# Nanobody edits against a Catellatospora anti-sigma factor antagonist

Target, the anti-sigma factor antagonist from Catellatospora (possibly one domain of it): MAVADDRVTHTTVVHGDVCRVELVGDIDMAVTEDLAGWLTTAIDTTGCRLLELDLSQTLFLDSTGITALLRVRQYADGRGVGFKCVDPAPFVRRIFDVTGVTPYLT

Starting nanobody, numbered sequentially along the chain: EVQLQASGGGFVQPGGSLRLSCAASGATFSNSLMGWFRQAPGKEREFVSAIVSGRGTQHYYADSVKGRFTISRDNSKNTVYLQMNSLRAEDTATYYCAWNPKPNFNPDDAYWGQGTQVTVSS

In silico complex, binder last:
Amino acid sequence: MAVADDRVTHTTVVHGDVCRVELVGDIDMAVTEDLAGWLTTAIDTTGCRLLELDLSQTLFLDSTGITALLRVRQYADGRGVGFKCVDPAPFVRRIFDVTGVTPYLT
Amino acid sequence: EVQLQASGGGFVQPGGSLRLSCAASGATFSNSLMGWFRQAPGKEREFVSAIVSGRGTQHYYADSVKGRFTISRDNSKNTVYLQMNSLRAEDTATYYCAWNPKPNFNPDDAYWGQGTQVTVSS
Repeated sequence: MAVADDRVTHTTVVHGDVCRVELVGDIDMAVTEDLAGWLTTAIDTTGCRLLELDLSQTLFLDSTGITALLRVRQYADGRGVGFKCVDPAPFVRRIFDVTGVTPYLT
Repeated sequence: EVQLQASGGGFVQPGGSLRLSCAASGATFSNSLMGWFRQAPGKEREFVSAIVSGRGTQHYYADSVKGRFTISRDNSKNTVYLQMNSLRAEDTATYYCAWNPKPNFNPDDAYWGQGTQVTVSS
């Protein structure tokens, strides 16, 4: 599995109690474990009360990506931190709806 | 003993640039946080930017500086830099370098350098 280095760029922006991870790139099995690690590290590092994943620049998401995001949600729940995906592009939003994960990830 | 040496502050006009440096000794950077906080007179110290080393390198920015400031690190010199572009009057503050062996923002767990003054004025 290739390391997710320059294929997906990510930066965490801190605004009060809310932290937003900005991604550019698509979420597939090549980046899934690194993505989960970036998100859980951001929760532990910032101590935010809400972590938002900005998906406005993400055009594709597969089932491994959905599983990873659900694991991040579970990790956040265990620490009393809110987690949600914001601004999903239409295709990603449709995938969330079809797979039934929308109430858990948005 | 952990020692942090911050430098690079100064006077600059709005729209100008400065580069801050923080050299560290006695610190282990893996699984840790290195970053910058600032404090203006009469205000509480606030987060500016940080690098966390762990599962890869992660960059953090306060919303107020995102897109204008860039944090970077030179591991061979144990030094963190903050490139500050498009400076504004509200960026005027004393800038403090911090190292935290726990990769979190808690100031009680951190070691702090001396401040370096940044003044942005016409």

All structures and binding effects here are computed rather than measured, and would need confirming by experiment.

## CDR2 and the target's helical face

Design 1. The starting nanobody is the template, the best design so far. What does Arg55His do in its CDR2?

Result: The edit is predicted to be neutral, and the template stays. Arg55 rests against the target's helical Gly37. His55 keeps that contact, reaches target Asp34 with a hydrogen bond, and bonds through its backbone to target Trp38. Meanwhile, binder Gln58 loses its hydrogen bond to the Trp38 backbone, so gains and losses may cancel.

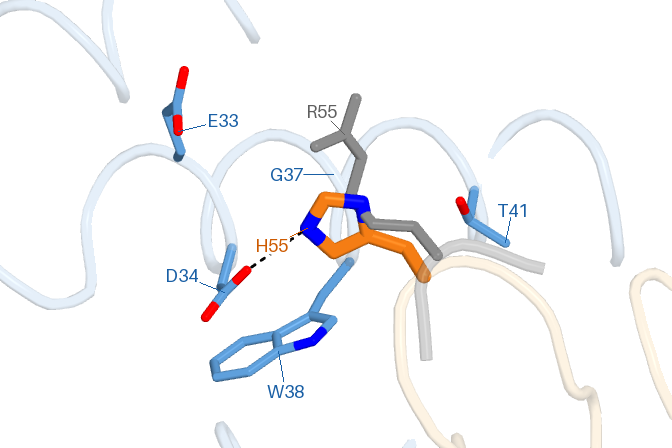
Arg55His near target Glu33, Asp34, Gly37, Trp38 and Thr41, with the old side chain gray, the new one orange and target residues blue. Throughout, dashed lines are the polar contacts of just the one model drawn; the text counts only contacts that most of the models share.

Design 2. How does Val52Asn + Thr57Gln, both in CDR2, compare?

Result: Predicted affinity is lower, and neither edit is kept. Val52 grazes target Thr45, whereas the more polar Asn52 grazes Thr41. Position 57 only brushes target His10 with either side chain. These marginal contacts do not explain the loss or show which edit causes it.

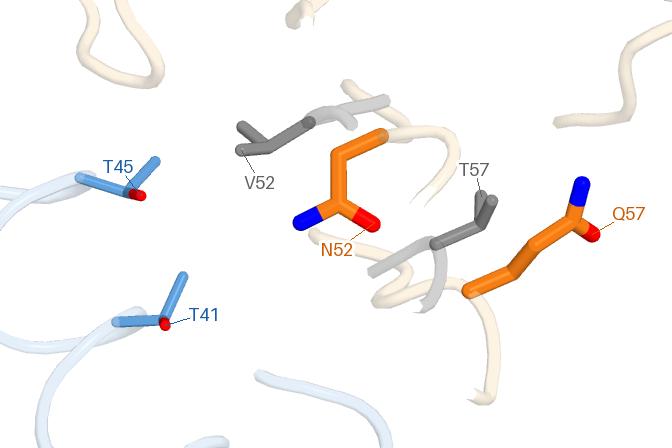
Val52Asn + Thr57Gln with target Thr41 and Thr45.

## The loops around target Thr45 and His10

Design 3. What follows from Leu33Met + Phe105Tyr, in CDR1 and CDR3?

Result: This is a much poorer predicted binder and is discarded. Leu33 lightly touches target Thr45, while Met33 has no steady contact. Phe105 lies against target Val14, Thr45 and Thr46 and shares a backbone hydrogen bond with Thr45. Tyr105 keeps the threonine packing but loses both Val14 and the bond. Its added hydroxyl may fit poorly, though either edit could be responsible.

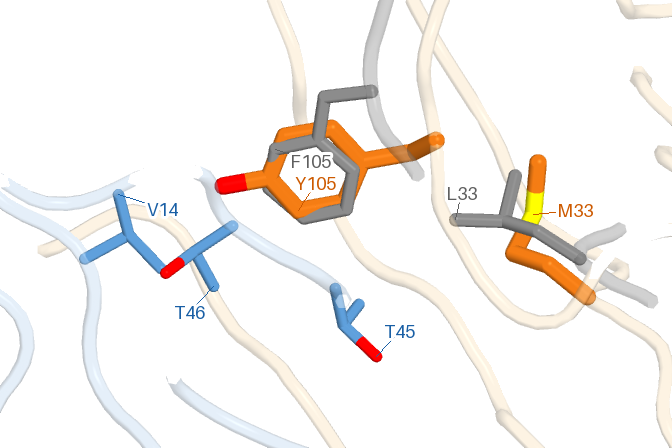
Leu33Met + Phe105Tyr with target Val14, Thr45 and Thr46.

Design 4. What about Thr57Glu + Phe105Leu, in CDR2 and CDR3?

Result: The design is expected to be a stronger binder and becomes the template. Glu57, like threonine, only skims target His10. Leu105 gives up target Val14 but keeps the packing on Thr45 and Thr46 and the backbone bond to Thr45. Leucine plausibly suits the threonines' methyl groups, but no new contact accounts for the gain, and the credit belongs to the pair.

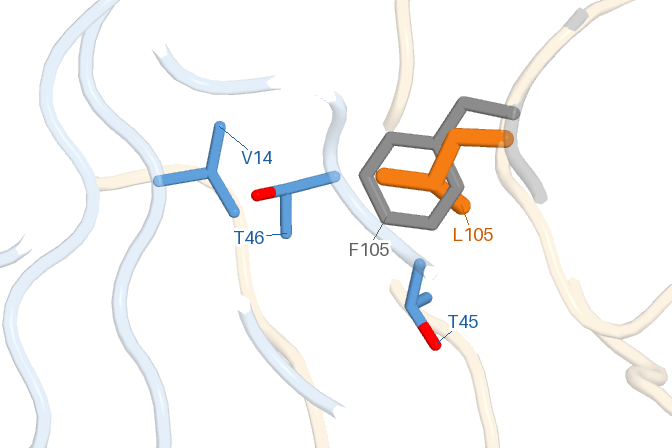
Phe105Leu with target Val14, Thr45 and Thr46.

Design 5. How does the new template respond to Gln58Ile in CDR2?

Result: The edit is predicted to be strongly deleterious and is dropped. Gln58 fits against target His10, Trp38 and Thr41, between strand and helix, and hydrogen-bonds to the Trp38 backbone. With Ile58, no reliable pose emerges. A nonpolar side chain that branches close to the backbone may suit this space poorly.

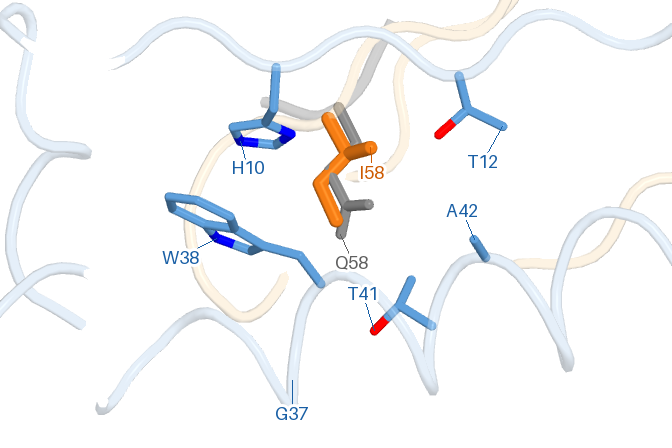
Gln58Ile with target His10, Thr12, Gly37, Trp38, Thr41 and Ala42.

Design 6. What is the effect of Leu33Phe in CDR1?

Result: Predicted affinity is far lower, so Leu33 stays. Its faint contact with target Thr45 disappears with phenylalanine, which seems too little to explain the loss. Leucine may instead support the neighboring binder loops in a way the larger ring cannot.

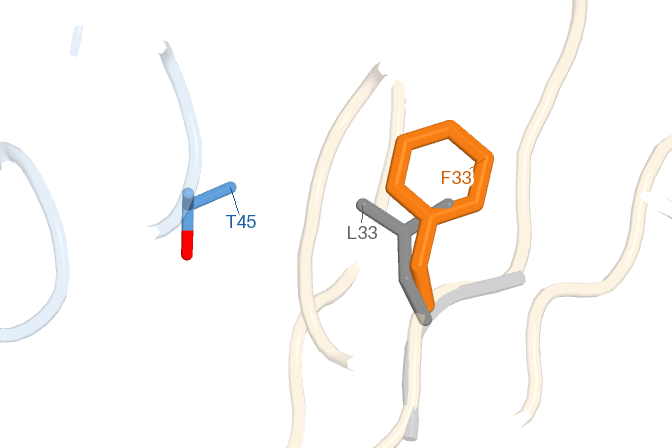
Leu33Phe with target Thr45.

Design 7. What happens with Leu105Lys in CDR3?

Result: The design is expected to be a much weaker binder and is set aside. Leu105 covers target Thr45 and Thr46 and makes the backbone bond to Thr45, whereas the lysine variant has no dependable pose. Placing a charge against this uncharged patch is probably costly.

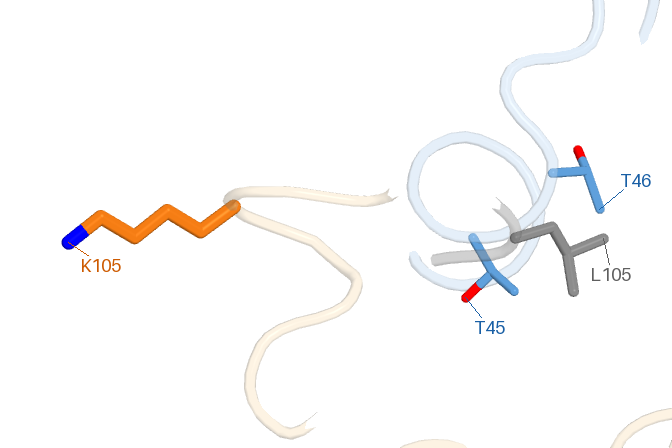
Leu105Lys, overlaid on the template's pose, with target Thr45 and Thr46.

Design 8. How does Glu57Ser + Gln58His fare in CDR2?

Result: The pair is predicted to be highly deleterious, and the template is unchanged. Ser57 grazes target His10 as glutamate does. His58 still meets target His10, Trp38 and Thr41 but lacks glutamine's bond to the Trp38 backbone. Design 1 loses that bond without a predicted penalty, so the rigid ring's fit may matter more, and Ser57 may contribute.

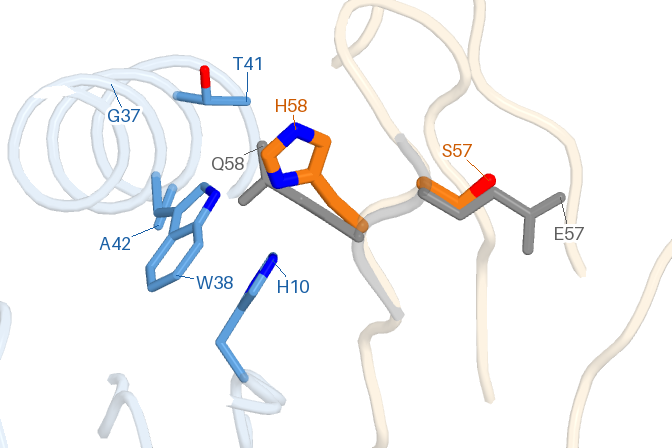
Glu57Ser + Gln58His with target His10, Gly37, Trp38, Thr41 and Ala42.

## CDR3 and its neighbors along the helix

Design 9. What does Asn104Ser do in CDR3?

Result: Predicted affinity is higher, and this design becomes the template. Asn104 presses against target Thr45, while the smaller serine hardly reaches it. The contacts alone do not explain the gain, but a shorter side chain may let the loop settle more comfortably.

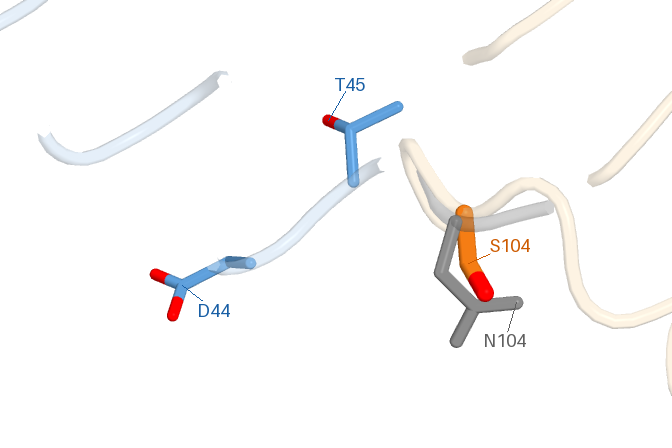
Asn104Ser with target Asp44 and Thr45.

Design 10. What comes of Leu33Val + Ser104Asn, in CDR1 and CDR3?

Result: This is a far poorer predicted binder, and both edits are dropped. Val33 grazes target Thr45 as leucine does, and Asn104 again packs against it. Elsewhere, binder Arg55 loses its contact with target Gly37 and its backbone bond to Trp38. Undoing Design 9 probably explains some of the loss, and its large size suggests that Val33 adds to it.

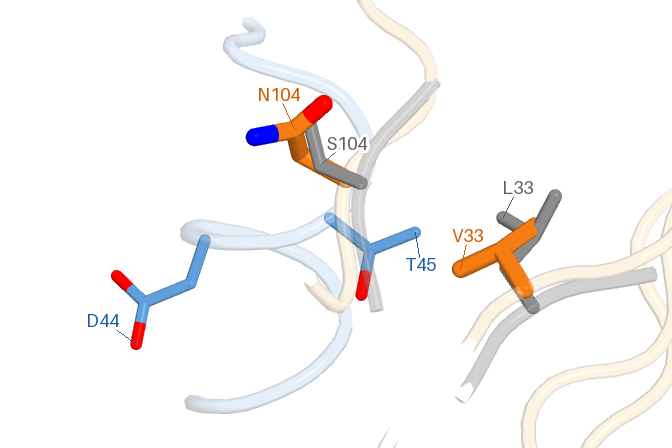
Leu33Val + Ser104Asn with target Asp44 and Thr45.

Design 11. How does Leu105Phe, a return to the original CDR3 residue, compare?

Result: Predicted affinity is about the same, and Leu105 stays. Phenylalanine regains target Val14 while keeping the Thr45 and Thr46 packing and the backbone bond to Thr45. Reaching Val14 from here thus seems optional, and the gain in Design 4 cannot simply be assigned to leucine.

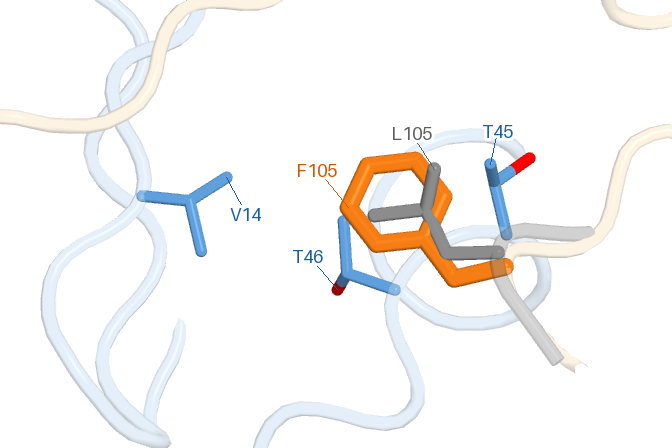
Leu105Phe with target Val14, Thr45 and Thr46.

Design 12. What is the effect of Gln58Arg + Ser104Gly, in CDR2 and CDR3?

Result: A much weaker binder is expected, so neither edit is carried forward. In the template, Gln58 sits against target His10, Trp38 and Thr41, and Ser104 brushes Thr45. The variant has no reliable pose. Arginine may crowd the site and glycine may loosen CDR3, but this design cannot separate the two.

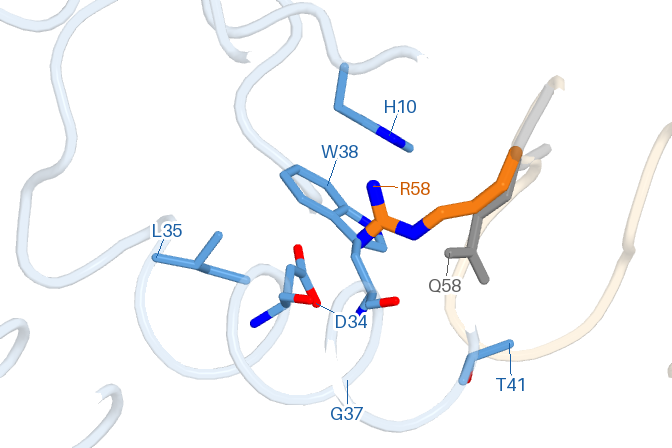
Gln58Arg, overlaid on the template's pose, with target His10, Asp34, Leu35, Gly37, Trp38 and Thr41.

## The Gly37, Trp38 and Thr45 surfaces

Design 13. What does Arg55Tyr do in CDR2?

Result: The edit is predicted to be beneficial and enters the template. In the outgoing template, Arg55 forms a salt bridge with target Asp34, lies on Gly37 and bonds through its backbone to Trp38. Tyr55 trades the salt bridge for packing on Asp34 and keeps the rest. Glycine leaves a flat spot on the helix that may suit a broad ring, though the smaller histidine brings no predicted gain in Design 1. Binder Tyr60 also gains a hydrogen bond to the target's Ala42 backbone, while Gln58 loses its bond to Trp38.

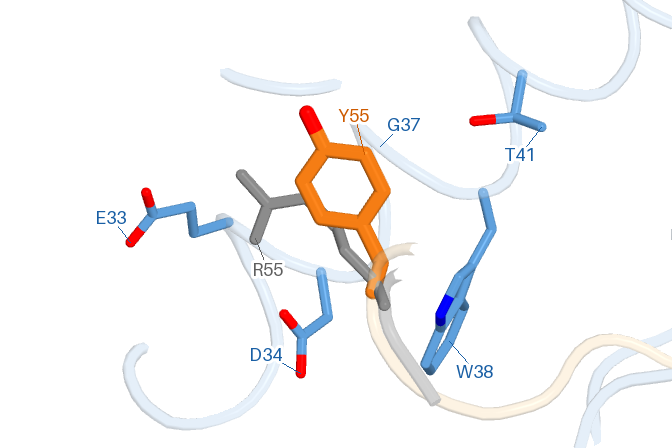
Arg55Tyr with target Glu33, Asp34, Gly37, Trp38 and Thr41.

Design 14. How does Gln58Arg fare by itself in CDR2?

Result: Predicted affinity is much lower, and Gln58 stays. Glutamine packs against target His10, Trp38 and Thr41, while arginine again yields no trustworthy pose. Its length and charge probably fit badly here. This edit could account for Design 12, leaving the effect of Ser104Gly unknown.

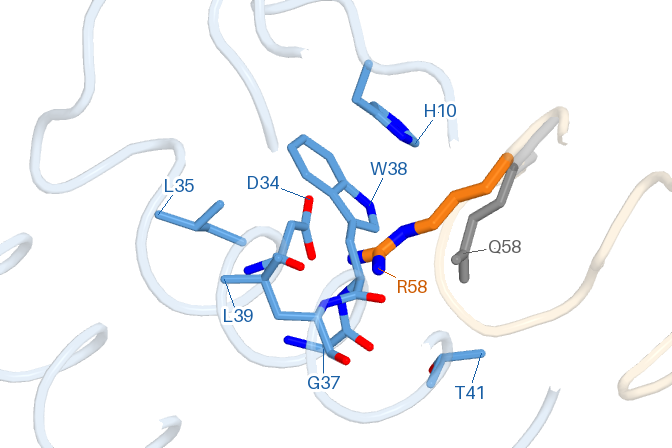
Gln58Arg, overlaid on the template's pose, with target His10, Asp34, Leu35, Gly37, Trp38, Leu39 and Thr41.

Design 15. And Gln58Leu, at the same position?

Result: This is a poorer predicted binder and is not kept, though the loss is milder than with isoleucine or arginine. Leu58 retains target Trp38 and Thr41 but loses His10, and binder Tyr60 loses its bond to the Ala42 backbone. Glutamine's slim, neutral, polar side chain appears to fit best, even without its own hydrogen bond.

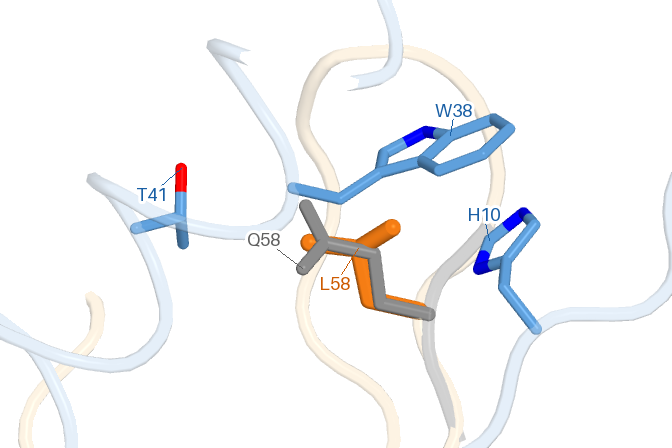
Gln58Leu with target His10, Trp38 and Thr41.

Design 16. What follows from Glu57Leu in CDR2?

Result: The edit is predicted to be neutral, so Glu57 remains. Both side chains only graze target His10. Swapping an acid for a hydrocarbon changes little, suggesting that this peripheral position does not depend on charge.

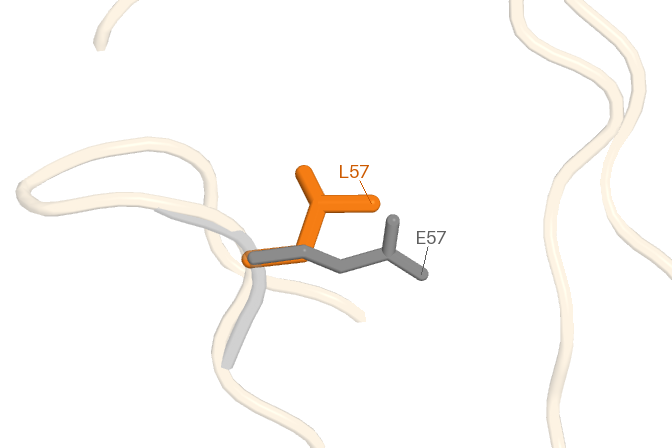
Glu57Leu, with no target residue close enough to be drawn.

Design 17. What does Leu105Ile do in CDR3?

Result: Predicted affinity is essentially unchanged, and the template stays. Like leucine, isoleucine packs on target Thr45 and Thr46 and keeps the backbone bond to Thr45. This patch seems to accept nonpolar side chains of several shapes.

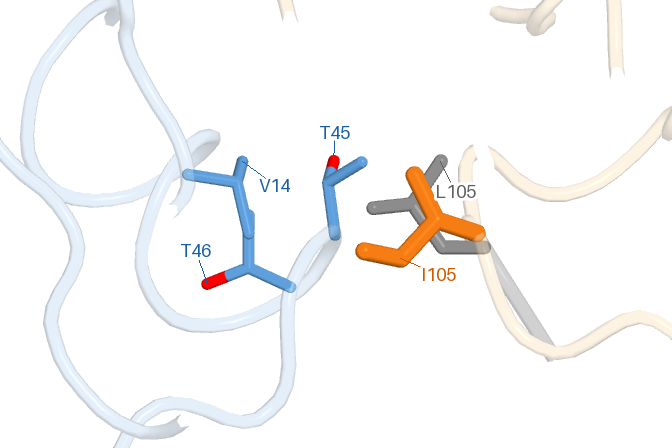
Leu105Ile with target Val14, Thr45 and Thr46.

## What the target wants from a binder

The best design overall is Design 13, which carries Arg55Tyr + Thr57Glu + Asn104Ser + Phe105Leu. It is expected to be a much stronger binder than the starting nanobody, and its interface is modelled with confidence.

Final sequence: EVQLQASGGGFVQPGGSLRLSCAASGATFSNSLMGWFRQAPGKEREFVSAIVSGYGEQHYYADSVKGRFTISRDNSKNTVYLQMNSLRAEDTATYYCAWNPKPSLNPDDAYWGQGTQVTVSS

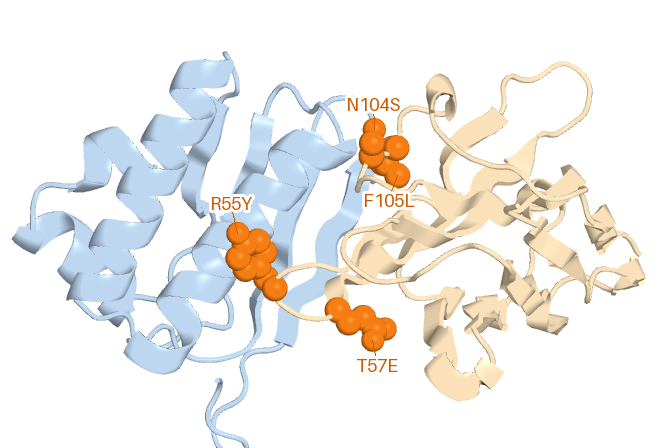
The final complex, with the target pale blue, the binder pale orange and side chains that differ from the start as orange spheres.

Much of the modelled interface rests on residues that are never edited, so their alternatives are untested. Binder His59, Tyr61 and Asp63 pair backbone to backbone with the target strand at Thr12 and Val14. Binder Phe47 covers target Val14, Asp63 hydrogen-bonds to His15, and Lys66 forms a salt bridge with Glu22. Binder Tyr60 spans strand and helix, touching Thr12, Ala42, Thr45 and Thr46, while the backbone of binder Pro103 bonds to Thr45.

Among the edited binder positions, the predictions favor tyrosine at 55, over target Asp34 and Gly37, and glutamine at 58, against His10, Trp38 and Thr41. At 105 they favor a nonpolar side chain on target Thr45 and Thr46, with the backbone bond intact: leucine, isoleucine and phenylalanine all serve. They prefer serine to asparagine at 104 and favor keeping Leu33 despite its slight contact. Position 57 accepts glutamate or leucine.

The predictions argue against lysine at 105, phenylalanine at 33, and isoleucine, arginine or leucine at 58. Met33, Val33, Asn52, Gln57, Ser57, His58, Gly104 and Tyr105 appear only in paired edits with lower predicted affinity, so each calls for caution without being individually ruled out.